# Redesigning a minibinder against a bacterial DUF1844 domain-containing protein

The target is a DUF1844 domain-containing protein from Bacteria.

Target sequence: MEKHTTEPLDYPQVNFTNFVISLSTSALFQFGDFPEYEGGKAEKNLPAAKQTIDILDMLNEKTKGNLDQNEASLIQGVLYELKMRYVKEKV

Starting binder sequence: SNSLMEQIISYVEFLVLLPLLRTLRAIFDNEDGDDDDGDDDDDVLEKIIRLVIRMIRFYDRMVRFFERVLRRQ

The predicted pose of the binder on its target:
């Protein structure tokens, strides 16, 4: 039995690394790092950024001992950078 | 190390691609159906330039962020 579908437009593979990148992107948006519209209302959403960091924290804990070197380095480095950024933003 | 950064760059480019295509379509659809008196090529060009600047800034910030992430190993 063959099932041939039209190849998607280079949709990325689902994996841990890409998931962490997506969450990182969300956090950076929530920090206001991407002023989407200069005349618009691009506001920082620090509570949402904190929630995203907490999700990453939970993910890191749930995956302890089950990540390869690249995966562990990525999520730990992302957590460090986002937590440092959150402290910097919280005045 | 380089392989991980290449994977990151590839995925960041994907995260940009779909919104980019939608925005470009909106710019050209608006010009096609809403031409004022006179040539508004400057308006379309300005919208495209602003879009390109946003995309460059997004790409640059994402790459710099992940460069910092990987440098702290």
């Amino acid at each position: 039995m063959e099932k041939h579908t039209t190849e998607p437009l280079d949709y990325p593979q689902v994996n841990f690394t890409n998931f962490v990148i997506s969450l990182s992107t969300s956090a950076l948006f929530q920090f206001g790092d991407f002023p989407e519209y200069e005349g618009g209302k691009a506001e920082k959403n620090l509570p949402a950024a904190k929630q995203t960091i907490d999700i990453l924290d939970m993910l890191n804990e749930k995956t302890k001992g089950n990540l390869d070197q690249n995966e562990a380095s990525l999520i730990q480095g992302v957590l460090y950078e986002l937590k440092m950024r959150y402290v910097k933003e919280k005045v | 190390s380089n392989s991980l950064m290449e994977q990151i760059i590839s995925y960041v480019e994907f995260l940009v691609l779909l919104p980019l295509l939608r925005t470009l379509r909106a710019i050209f659809d608006n010009e096609d159906g809403d031409d004022d008196d006179g040539d508004d090529d400057d308006d379309v060009l300005e919208k495209i330039i602003r879009l390109v600047i946003r995309m460059i800034r997004f790409y640059d910030r994402m790459v710099r962020f992940f460069e910092r992430v990987l440098r702290r190993q």

Every structure and every binding outcome described here was computed rather than measured, so whether any of these designs really binds is unknown.

## Leu4 to Asn, Ile8 to Met and Tyr11 to Phe

What happens to binding with Leu4 to Asn, Ile8 to Met and Tyr11 to Phe is that it was predicted to go down, by a large margin. The comparison was with the starting binder, which served as the first parent sequence, meaning the best design so far. All three residues sit on the binder's first helix. In the parent, Leu4 lay against the target's Asn70 and Ile8 against its Ile21, while Tyr11 touched Pro12, Asn18, Ile21 and Ser22 and hydrogen-bonded to Ser22. The mutant could not be placed on the target with any confidence, so it has no new contacts to compare. Phe lacks the hydroxyl of Tyr and cannot make that hydrogen bond, which may have contributed, but the three edits cannot be separated. The parent sequence was kept.

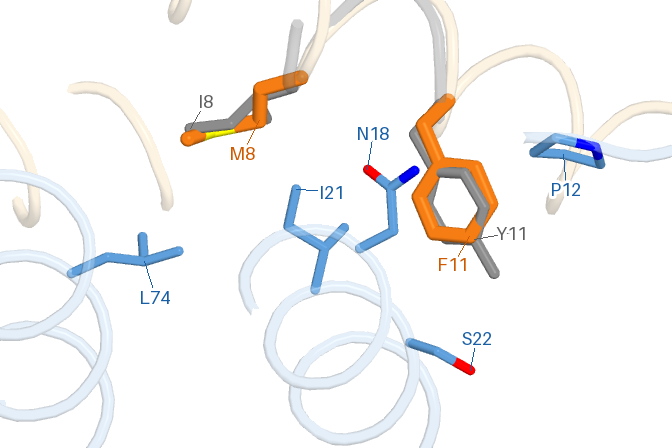
Ile8 to Met and Tyr11 to Phe in close-up, old side chains gray, new ones orange and target residues blue, including Pro12, Asn18, Ile21 and Ser22. Here and below, any dashes link polar atoms that lie close in one sampled model; the discussion ignores those that don't recur across predictions.

## Phe66 to Leu

Under Phe66 to Leu, the affinity of this binder was predicted to move downward, again by a large margin. Phe66 is on the binder's second helix, where its ring rested on the target's Ile21, Ser24 and Leu74. With Leu in its place the model found no reliable pose. Because this was the only edit, the loss belongs to it. Leu is also greasy, but it is smaller and has no aromatic ring, so it probably fills the space between these target residues less well. The parent sequence stayed as it was.

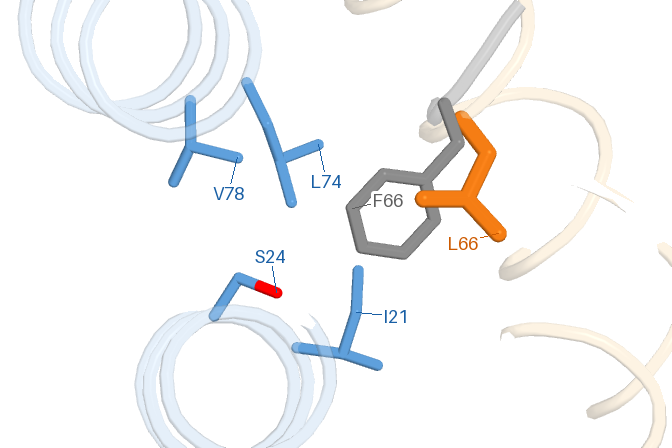
Phe66 to Leu in close-up, with the target's Ile21, Ser24, Leu74 and Val78.

## Arg54 to Gln, Val69 to Met and Gln73 to Arg

Our calculations indicated that Arg54 to Gln, Val69 to Met and Gln73 to Arg strongly disfavored complex formation with the target. Arg54 and Val69 are on the second helix, and Gln73 is the binder's last residue. Gln54 kept the parent's hydrogen bond to the backbone of the target's Glu36 and also touched Tyr37. Met69 held on to Gly77, Val78 and Glu81 and added Leu74. Arg73 did less well, only grazing Ser73, Gln76 and Gly77 where Gln73 had rested firmly on Ser73. Elsewhere, the binder's Phe65 lost its contact with Val78, while its Arg61 gained a hydrogen bond to the backbone of Asp33. These modest changes do not explain so large a predicted drop. None of the edits was carried forward.

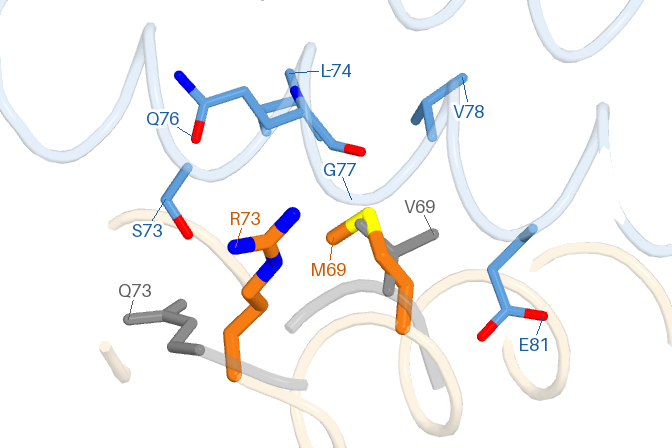
Val69 to Met and Gln73 to Arg in close-up, with target residues including Ser73, Leu74, Gly77, Val78 and Glu81.

## Arg54 to Val, Phe65 to Tyr and Val69 to Glu

When Arg54 to Val, Phe65 to Tyr and Val69 to Glu were modeled, the complex with the target was predicted to be strongly destabilized. All three positions are on the second helix. In the parent, Arg54 bonded to the backbone of the target's Glu36, Phe65 covered Leu28, Val78, Glu81 and Leu82, and Val69 sat against Gly77, Val78 and Glu81. No trustworthy pose emerged for the mutant. Glu69 would put a negative charge beside the target's own Glu81, a likely source of repulsion, though the edits were made together and the blame cannot be assigned. The parent sequence was unchanged.

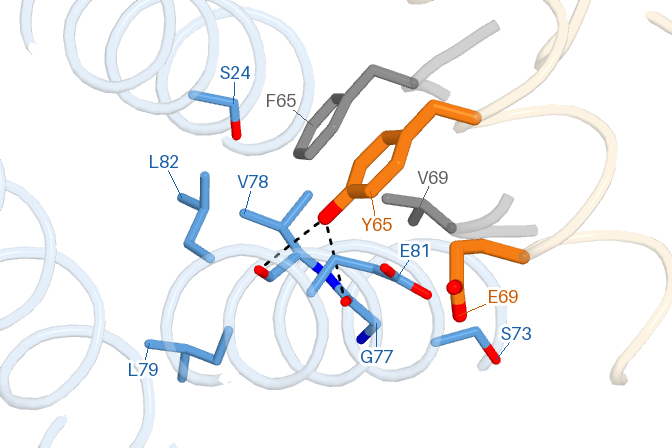
Phe65 to Tyr and Val69 to Glu in close-up, with target residues including Gly77, Val78, Glu81 and Leu82.

## Leu18 to Glu

What happens to binding with Leu18 to Glu is that it was predicted to go up. Leu18 lies towards the end of the first helix, where it came only marginally near the target's Tyr11. Glu18 rested on the target's Leu9 instead. Elsewhere, the binder's Met55 gained a contact with Tyr37 and Phe65 lost one with Val78. Since Leu18 had contributed so little, a charged side chain probably cost nothing here, but the contacts do not show clearly where the gain came from. The edit was carried forward, and the mutant became the new parent sequence.

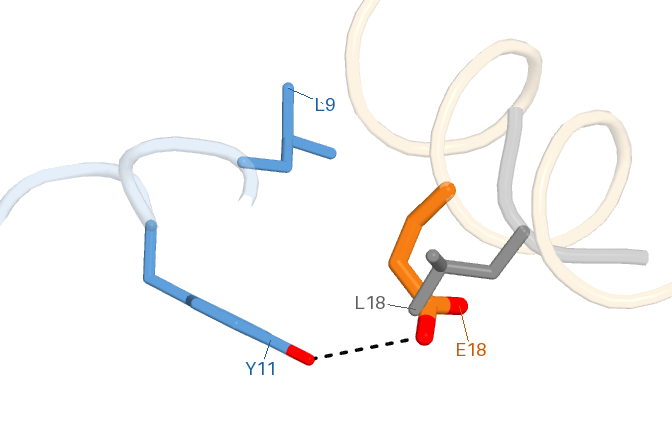
Leu18 to Glu in close-up, with the target's Leu9 and Tyr11.

## Ser1 to Asn, Glu46 to Arg and Arg50 to Phe

Under Ser1 to Asn, Glu46 to Arg and Arg50 to Phe, the affinity of this binder was not predicted to move. Ser1 is at the binder's start, and the other two are early in the second helix. None of the three had a steady contact with the target before or after the edits. Two contacts elsewhere disappeared, Met55 with the target's Tyr37 and Phe58 with its Phe29, without a visible penalty. Positions this far from the target would be expected to matter little. The parent sequence was retained.

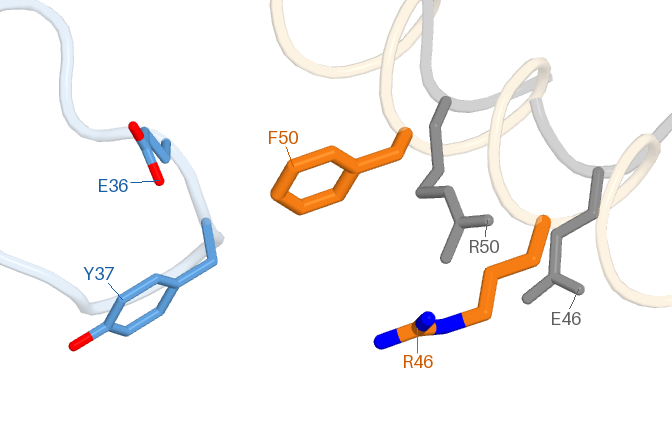
Glu46 to Arg and Arg50 to Phe in close-up, with the target's Glu36 and Tyr37.

## Ile8 to Val, Arg61 to Asn and Phe66 to Leu

Our calculations indicated that Ile8 to Val, Arg61 to Asn and Phe66 to Leu strongly disfavored complex formation with the target. In the parent, Ile8 touched the target's Ile21, and Phe66 touched Ile21, Ser24, Leu74 and Val78. Arg61, on the second helix, hydrogen-bonded to the backbone of Asp33, lay on Phe34 and formed a salt bridge with Glu36. The mutant had no dependable pose. Phe66 to Leu had already been costly alone in the starting binder, so it may account for much of the loss, while the share of the other two is unknown. The parent sequence stood.

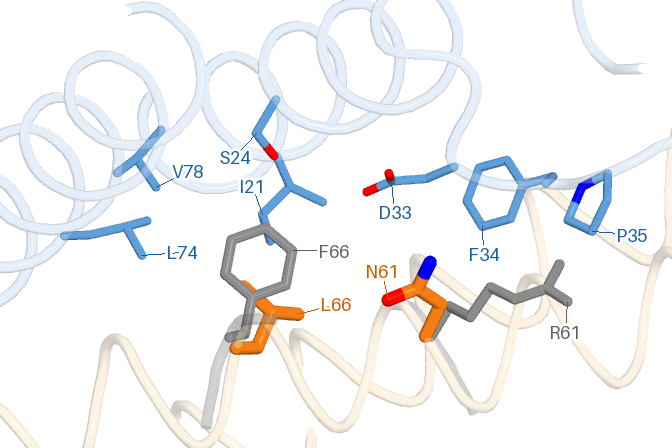
Arg61 to Asn and Phe66 to Leu in close-up, with target residues including Ile21, Ser24, Asp33, Phe34 and Leu74.

## Gln7 to Trp, Phe14 to His and Arg61 to Thr

When Gln7 to Trp, Phe14 to His and Arg61 to Thr were modeled, the complex with the target was predicted to be strongly destabilized. On the first helix, Trp7 gained ground, touching the target's Pro12 and Asn18 and hydrogen-bonding to Asn18, where Gln7 had merely brushed Thr17. His14 lost everything Phe14 had held: Leu9, Tyr11 and Pro12. Thr61 kept Phe34 but lost the salt bridge with Glu36 and the hydrogen bond to the backbone of Asp33. Thr is short and uncharged, so it cannot replace Arg in a salt bridge. The losses at 14 and 61 plausibly outweighed the gain at 7. The parent sequence was kept.

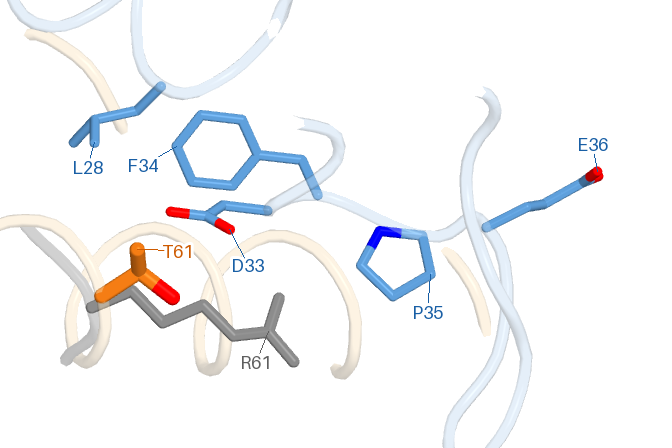
Arg61 to Thr in close-up, with target residues including Asp33, Phe34 and Glu36.

## Arg54 to Glu, Phe66 to Tyr and Arg72 to Tyr

What happens to binding with Arg54 to Glu, Phe66 to Tyr and Arg72 to Tyr is that it was predicted to go down. The binder also shifted on the target. Glu54 touched Pro35 instead of Glu36 and Tyr37. Tyr66 exchanged the greasy contacts of Phe66 for hydrogen bonds to Ser24, Thr25 and the backbone of Ile21. Tyr72, near the end of the second helix, only skimmed Tyr80 and Glu81, where Arg72 had lain against Tyr80. One likely factor is that two positive charges were removed from a binder facing several acidic target residues. The edits were not separated, and the parent sequence remained.

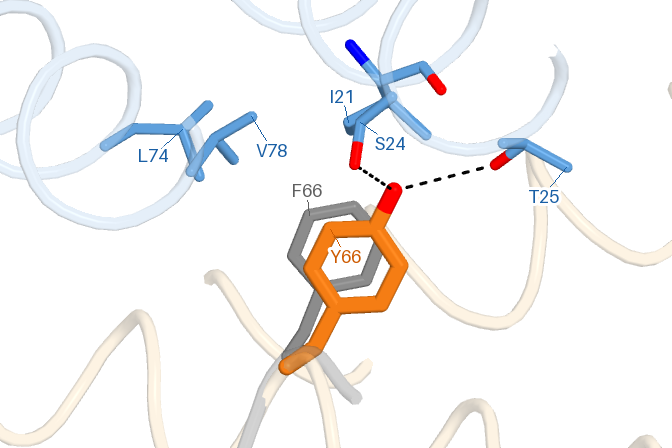
Phe66 to Tyr in close-up, with the target's Ile21, Ser24, Thr25, Leu74 and Val78.

## Leu15 to Gln, Pro19 to Leu and Val69 to Ile

Under Leu15 to Gln, Pro19 to Leu and Val69 to Ile, the affinity of this binder was predicted to move upward. Leu15, on the first helix, had only grazed the target's Ile21 and Thr25, whereas Gln15 packed against Thr25 and hydrogen-bonded to it. Leu19 came marginally near Phe29, which Pro19 had not reached. Ile69 kept the contacts of Val69 with Gly77, Val78 and Glu81. The clearest change is at 15, where a polar side chain met a polar target residue, but no edit was tested alone. All three were carried forward, giving a new parent sequence.

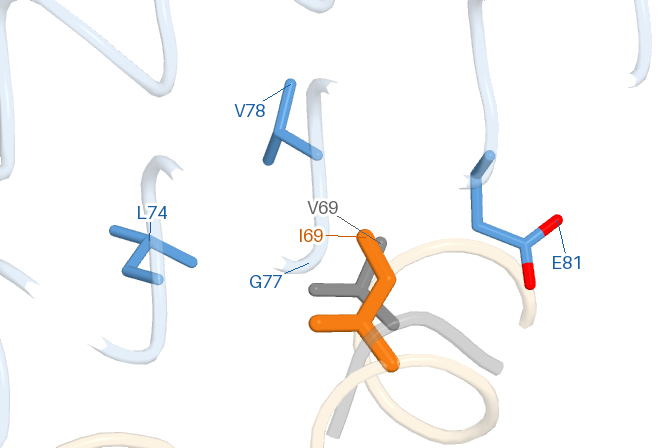
Val69 to Ile in close-up, with the target's Leu74, Gly77, Val78 and Glu81.

## Tyr11 to Arg, Gln15 to Met and Phe58 to Leu

Our calculations indicated that Tyr11 to Arg, Gln15 to Met and Phe58 to Leu strongly disfavored complex formation with the target. Arg11 kept Asn18 and Ile21 but lost Pro12 and Ser22. Met15 touched Ser22 and Thr25 but could not keep the hydrogen bond to Thr25. Leu58, on the second helix, stayed on Phe29 and Phe34 and let go of Thr25. Nearby, the binder's Phe14 lost both Tyr11 and Pro12 of the target. Replacing an aromatic ring with a charged chain at 11 is a plausible cause, though not an isolated one. The parent sequence was unchanged.

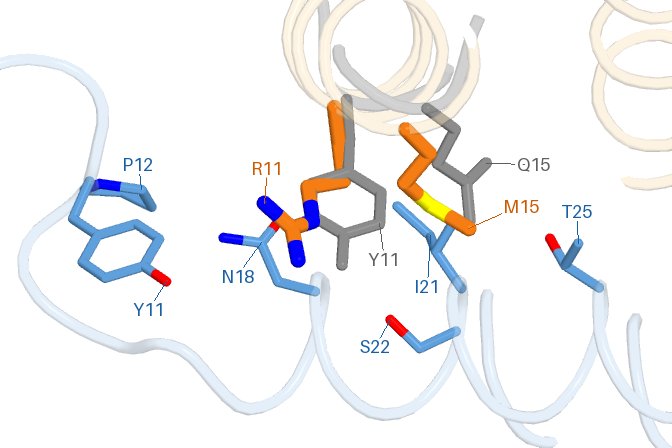
Tyr11 to Arg and Gln15 to Met in close-up, with target residues including Pro12, Asn18, Ile21, Ser22 and Thr25.

## Arg25 to Gln

When Arg25 to Gln was modeled, the complex with the target was predicted to be unaffected. Position 25 is on the first helix and had no steady contact with the target as either residue. Elsewhere, Arg54 gained a hydrogen bond to the backbone of Glu36 and Gln7 lost its contact with Thr17. Removing a positive charge this far from the target probably has little effect. The edit was not adopted.

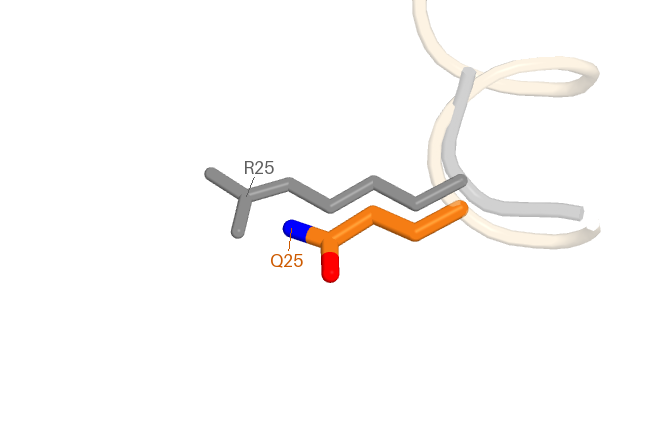
Arg25 to Gln in close-up, with no target residue near enough to be drawn.

## Asp32 to Glu, Asp42 to Glu and Arg50 to Phe

What happens to binding with Asp32 to Glu, Asp42 to Glu and Arg50 to Phe is that it was predicted to stay put. Positions 32 and 42 were clear of the target throughout, and Glu carries the same charge as Asp, so little change would be expected from them. Phe50 settled on the target's Tyr37, which Arg50 had only approached. That extra contact brought no predicted benefit. The parent sequence was kept.

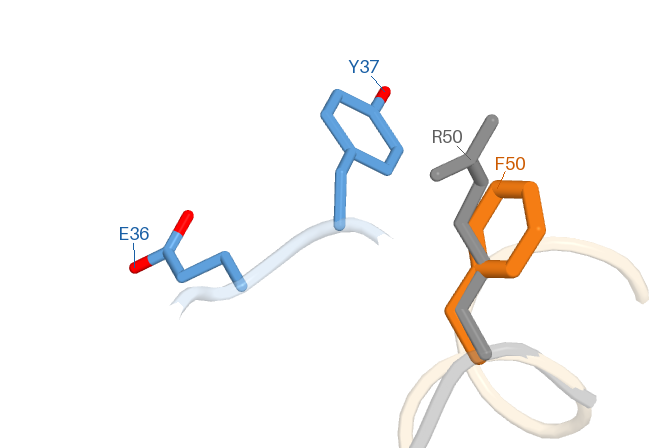
Arg50 to Phe in close-up, with the target's Glu36 and Tyr37.

## Val12 to Leu, Arg50 to Phe and Arg61 to Lys

Under Val12 to Leu, Arg50 to Phe and Arg61 to Lys, the affinity of this binder was predicted to move downward. Leu12, on the first helix, was as marginal as Val12, grazing the target's Ile21 and Thr25. Phe50 found no steady partner. Lys61 kept the contacts of Arg61 with Asp33 and Phe34, and its salt bridge with Asp33. The contacts therefore do not explain the loss. The parent sequence stayed in place.

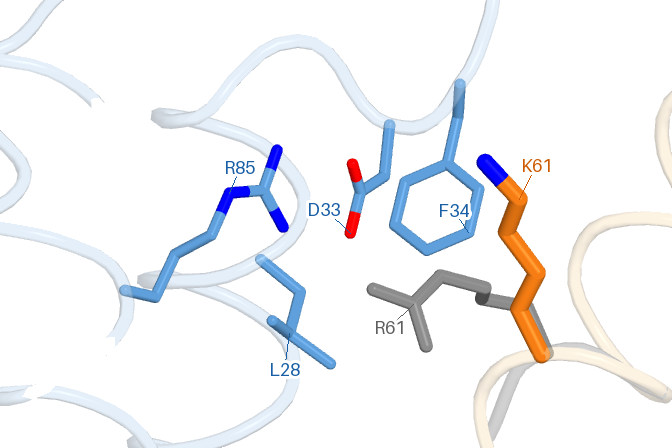
Arg61 to Lys in close-up, with the target's Leu28, Asp33, Phe34 and Arg85.

## Ile8 to Trp, Arg61 to Asp and Met62 to Phe

Our calculations indicated that Ile8 to Trp, Arg61 to Asp and Met62 to Phe strongly disfavored complex formation with the target. Ile8 had touched the target's Ile21, Arg61 had paired with Asp33, and Met62, next to it on the second helix, had covered Thr25, Leu28 and Phe34. The mutant gave no reliable pose. Asp61 would face the target's Asp33 with a like charge, a probable contributor among three untested edits. None was carried forward.

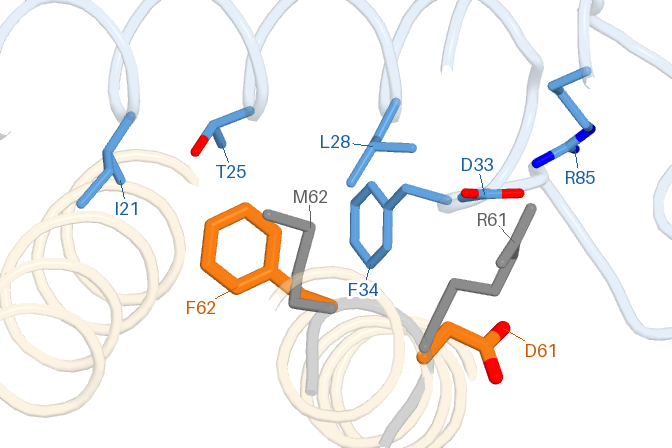
Arg61 to Asp and Met62 to Phe in close-up, with target residues including Thr25, Leu28, Asp33 and Phe34.

## Arg50 to Phe

When Arg50 to Phe was modeled, the complex with the target was predicted to be unaffected. Phe50 lay on the target's Tyr37, and elsewhere Arg57 gained a salt bridge with Glu38 and Arg61 a contact with Leu28. Position 50 is probably too peripheral for one aromatic contact to count. The parent sequence was retained.

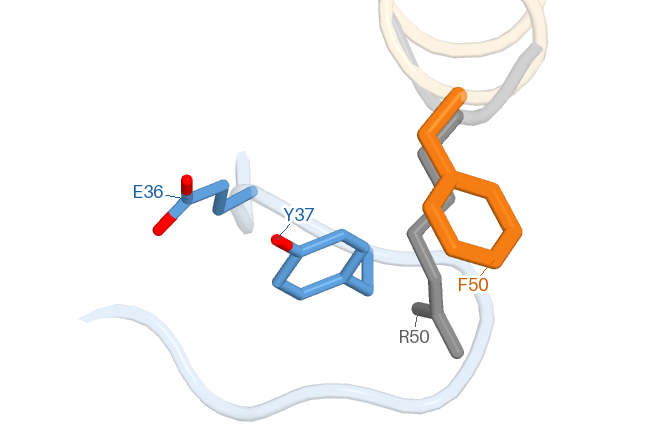
Arg50 to Phe, as a single edit, in close-up with the target's Glu36 and Tyr37.

## Tyr11 to Val, Arg50 to Phe and Arg61 to His

What happens to binding with Tyr11 to Val, Arg50 to Phe and Arg61 to His is that it was predicted to go down, by a large margin. Val11 kept Pro12, Asn18 and Ile21 but lost Ser22. His61 hydrogen-bonded to Asp33 but gave up the salt bridge and the contact with Phe34. Arg50 to Phe was neutral alone, so the loss probably lies with the other two edits, both of which put a smaller side chain at the interface. The parent sequence stood.

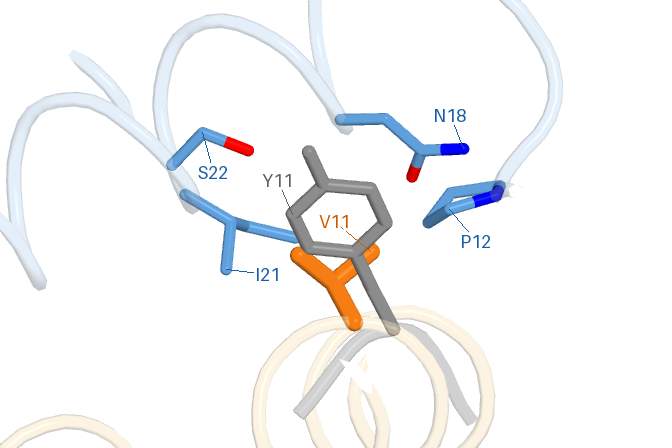
Tyr11 to Val in close-up, with the target's Pro12, Asn18, Ile21 and Ser22.

## Glu46 to Arg

Under Glu46 to Arg, the affinity of this binder was not predicted to move. Position 46 had no steady contact with the target as either residue, so even a reversal of charge probably went unfelt. The edit was not adopted.

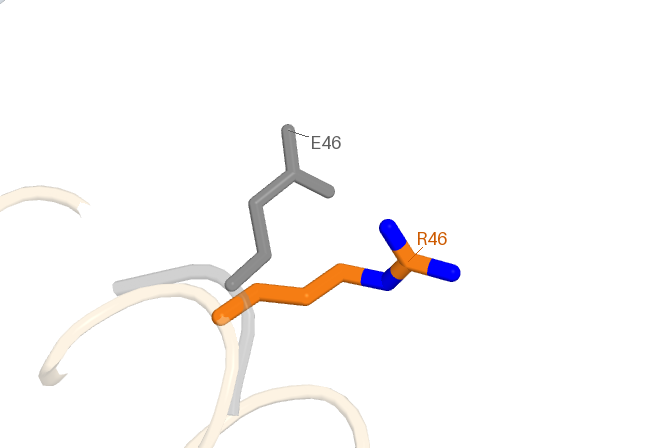
Glu46 to Arg in close-up, with no target residue near enough to be drawn.

## Phe14 to Tyr, Leu19 to Trp and Gln73 to Ala

Our calculations indicated that Phe14 to Tyr, Leu19 to Trp and Gln73 to Ala disfavored complex formation with the target. Tyr14 kept the target's Pro12 and picked up Leu9, but lost Tyr11. Trp19 had no steady contact, and Ala73 only skimmed Ser73, where the longer Gln73 had rested. Small losses at all three positions may have added up. The parent sequence was kept.

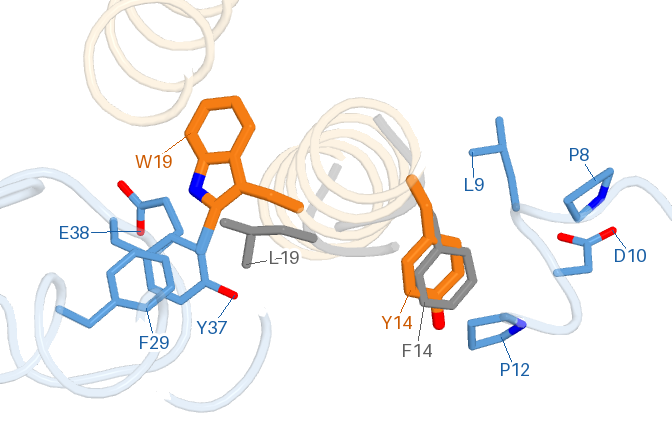
Phe14 to Tyr and Leu19 to Trp in close-up, with target residues including Leu9, Pro12 and Phe29.

## The final design

The best design overall was the parent sequence that came out of the Leu15, Pro19 and Val69 mutant. It differs from the starting binder by Leu15 to Gln, Leu18 to Glu, Pro19 to Leu and Val69 to Ile, and is predicted to bind better than that binder.

Final binder sequence: SNSLMEQIISYVEFQVLELLLRTLRAIFDNEDGDDDDGDDDDDVLEKIIRLVIRMIRFYDRMVRFFERILRRQ

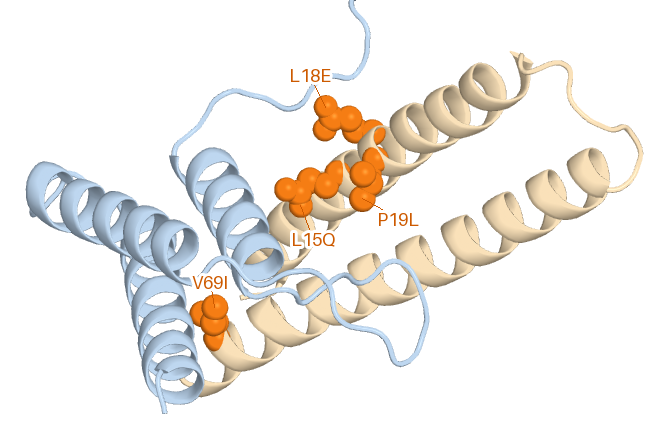
The whole final complex, target pale blue and binder pale orange, with the side chains that differ from the start shown as orange spheres.

## What this target wants from a binder

The predictions favor a greasy, largely aromatic core on two helices. Phe66 is the best-supported position: Leu was costly even alone, and Tyr appeared in a mutant that also lost. Tyr11, Ile8 and Phe14 belong to the same core, and every mutant that changed them fell, though always with other edits present. Phe58, Phe65 and Met62 complete it, on thinner evidence.

Around that core, the target's acidic residues favor positive charge. Arg61 lies by Asp33, and all five replacements tried there came in losing mutants, even Lys, which kept the charge. Arg68 and Arg72 pair with Glu81 in the final model. At 69, a branched aliphatic residue, Val or Ile, looks suitable, while Glu and Met featured only in mutants that lost.

At the edge, polar residues can be welcome: Glu18 helped alone, and Gln15, bonded to Thr25, came with a gain. Positions 25, 46 and 50 tolerated single edits without predicted effect, so they offer freedom but little leverage. What the predictions advise against is shrinking the aromatic residues of the core, placing negative charge beside Asp33 or Glu81, and expecting an added contact at the rim to make up for a loss at the center.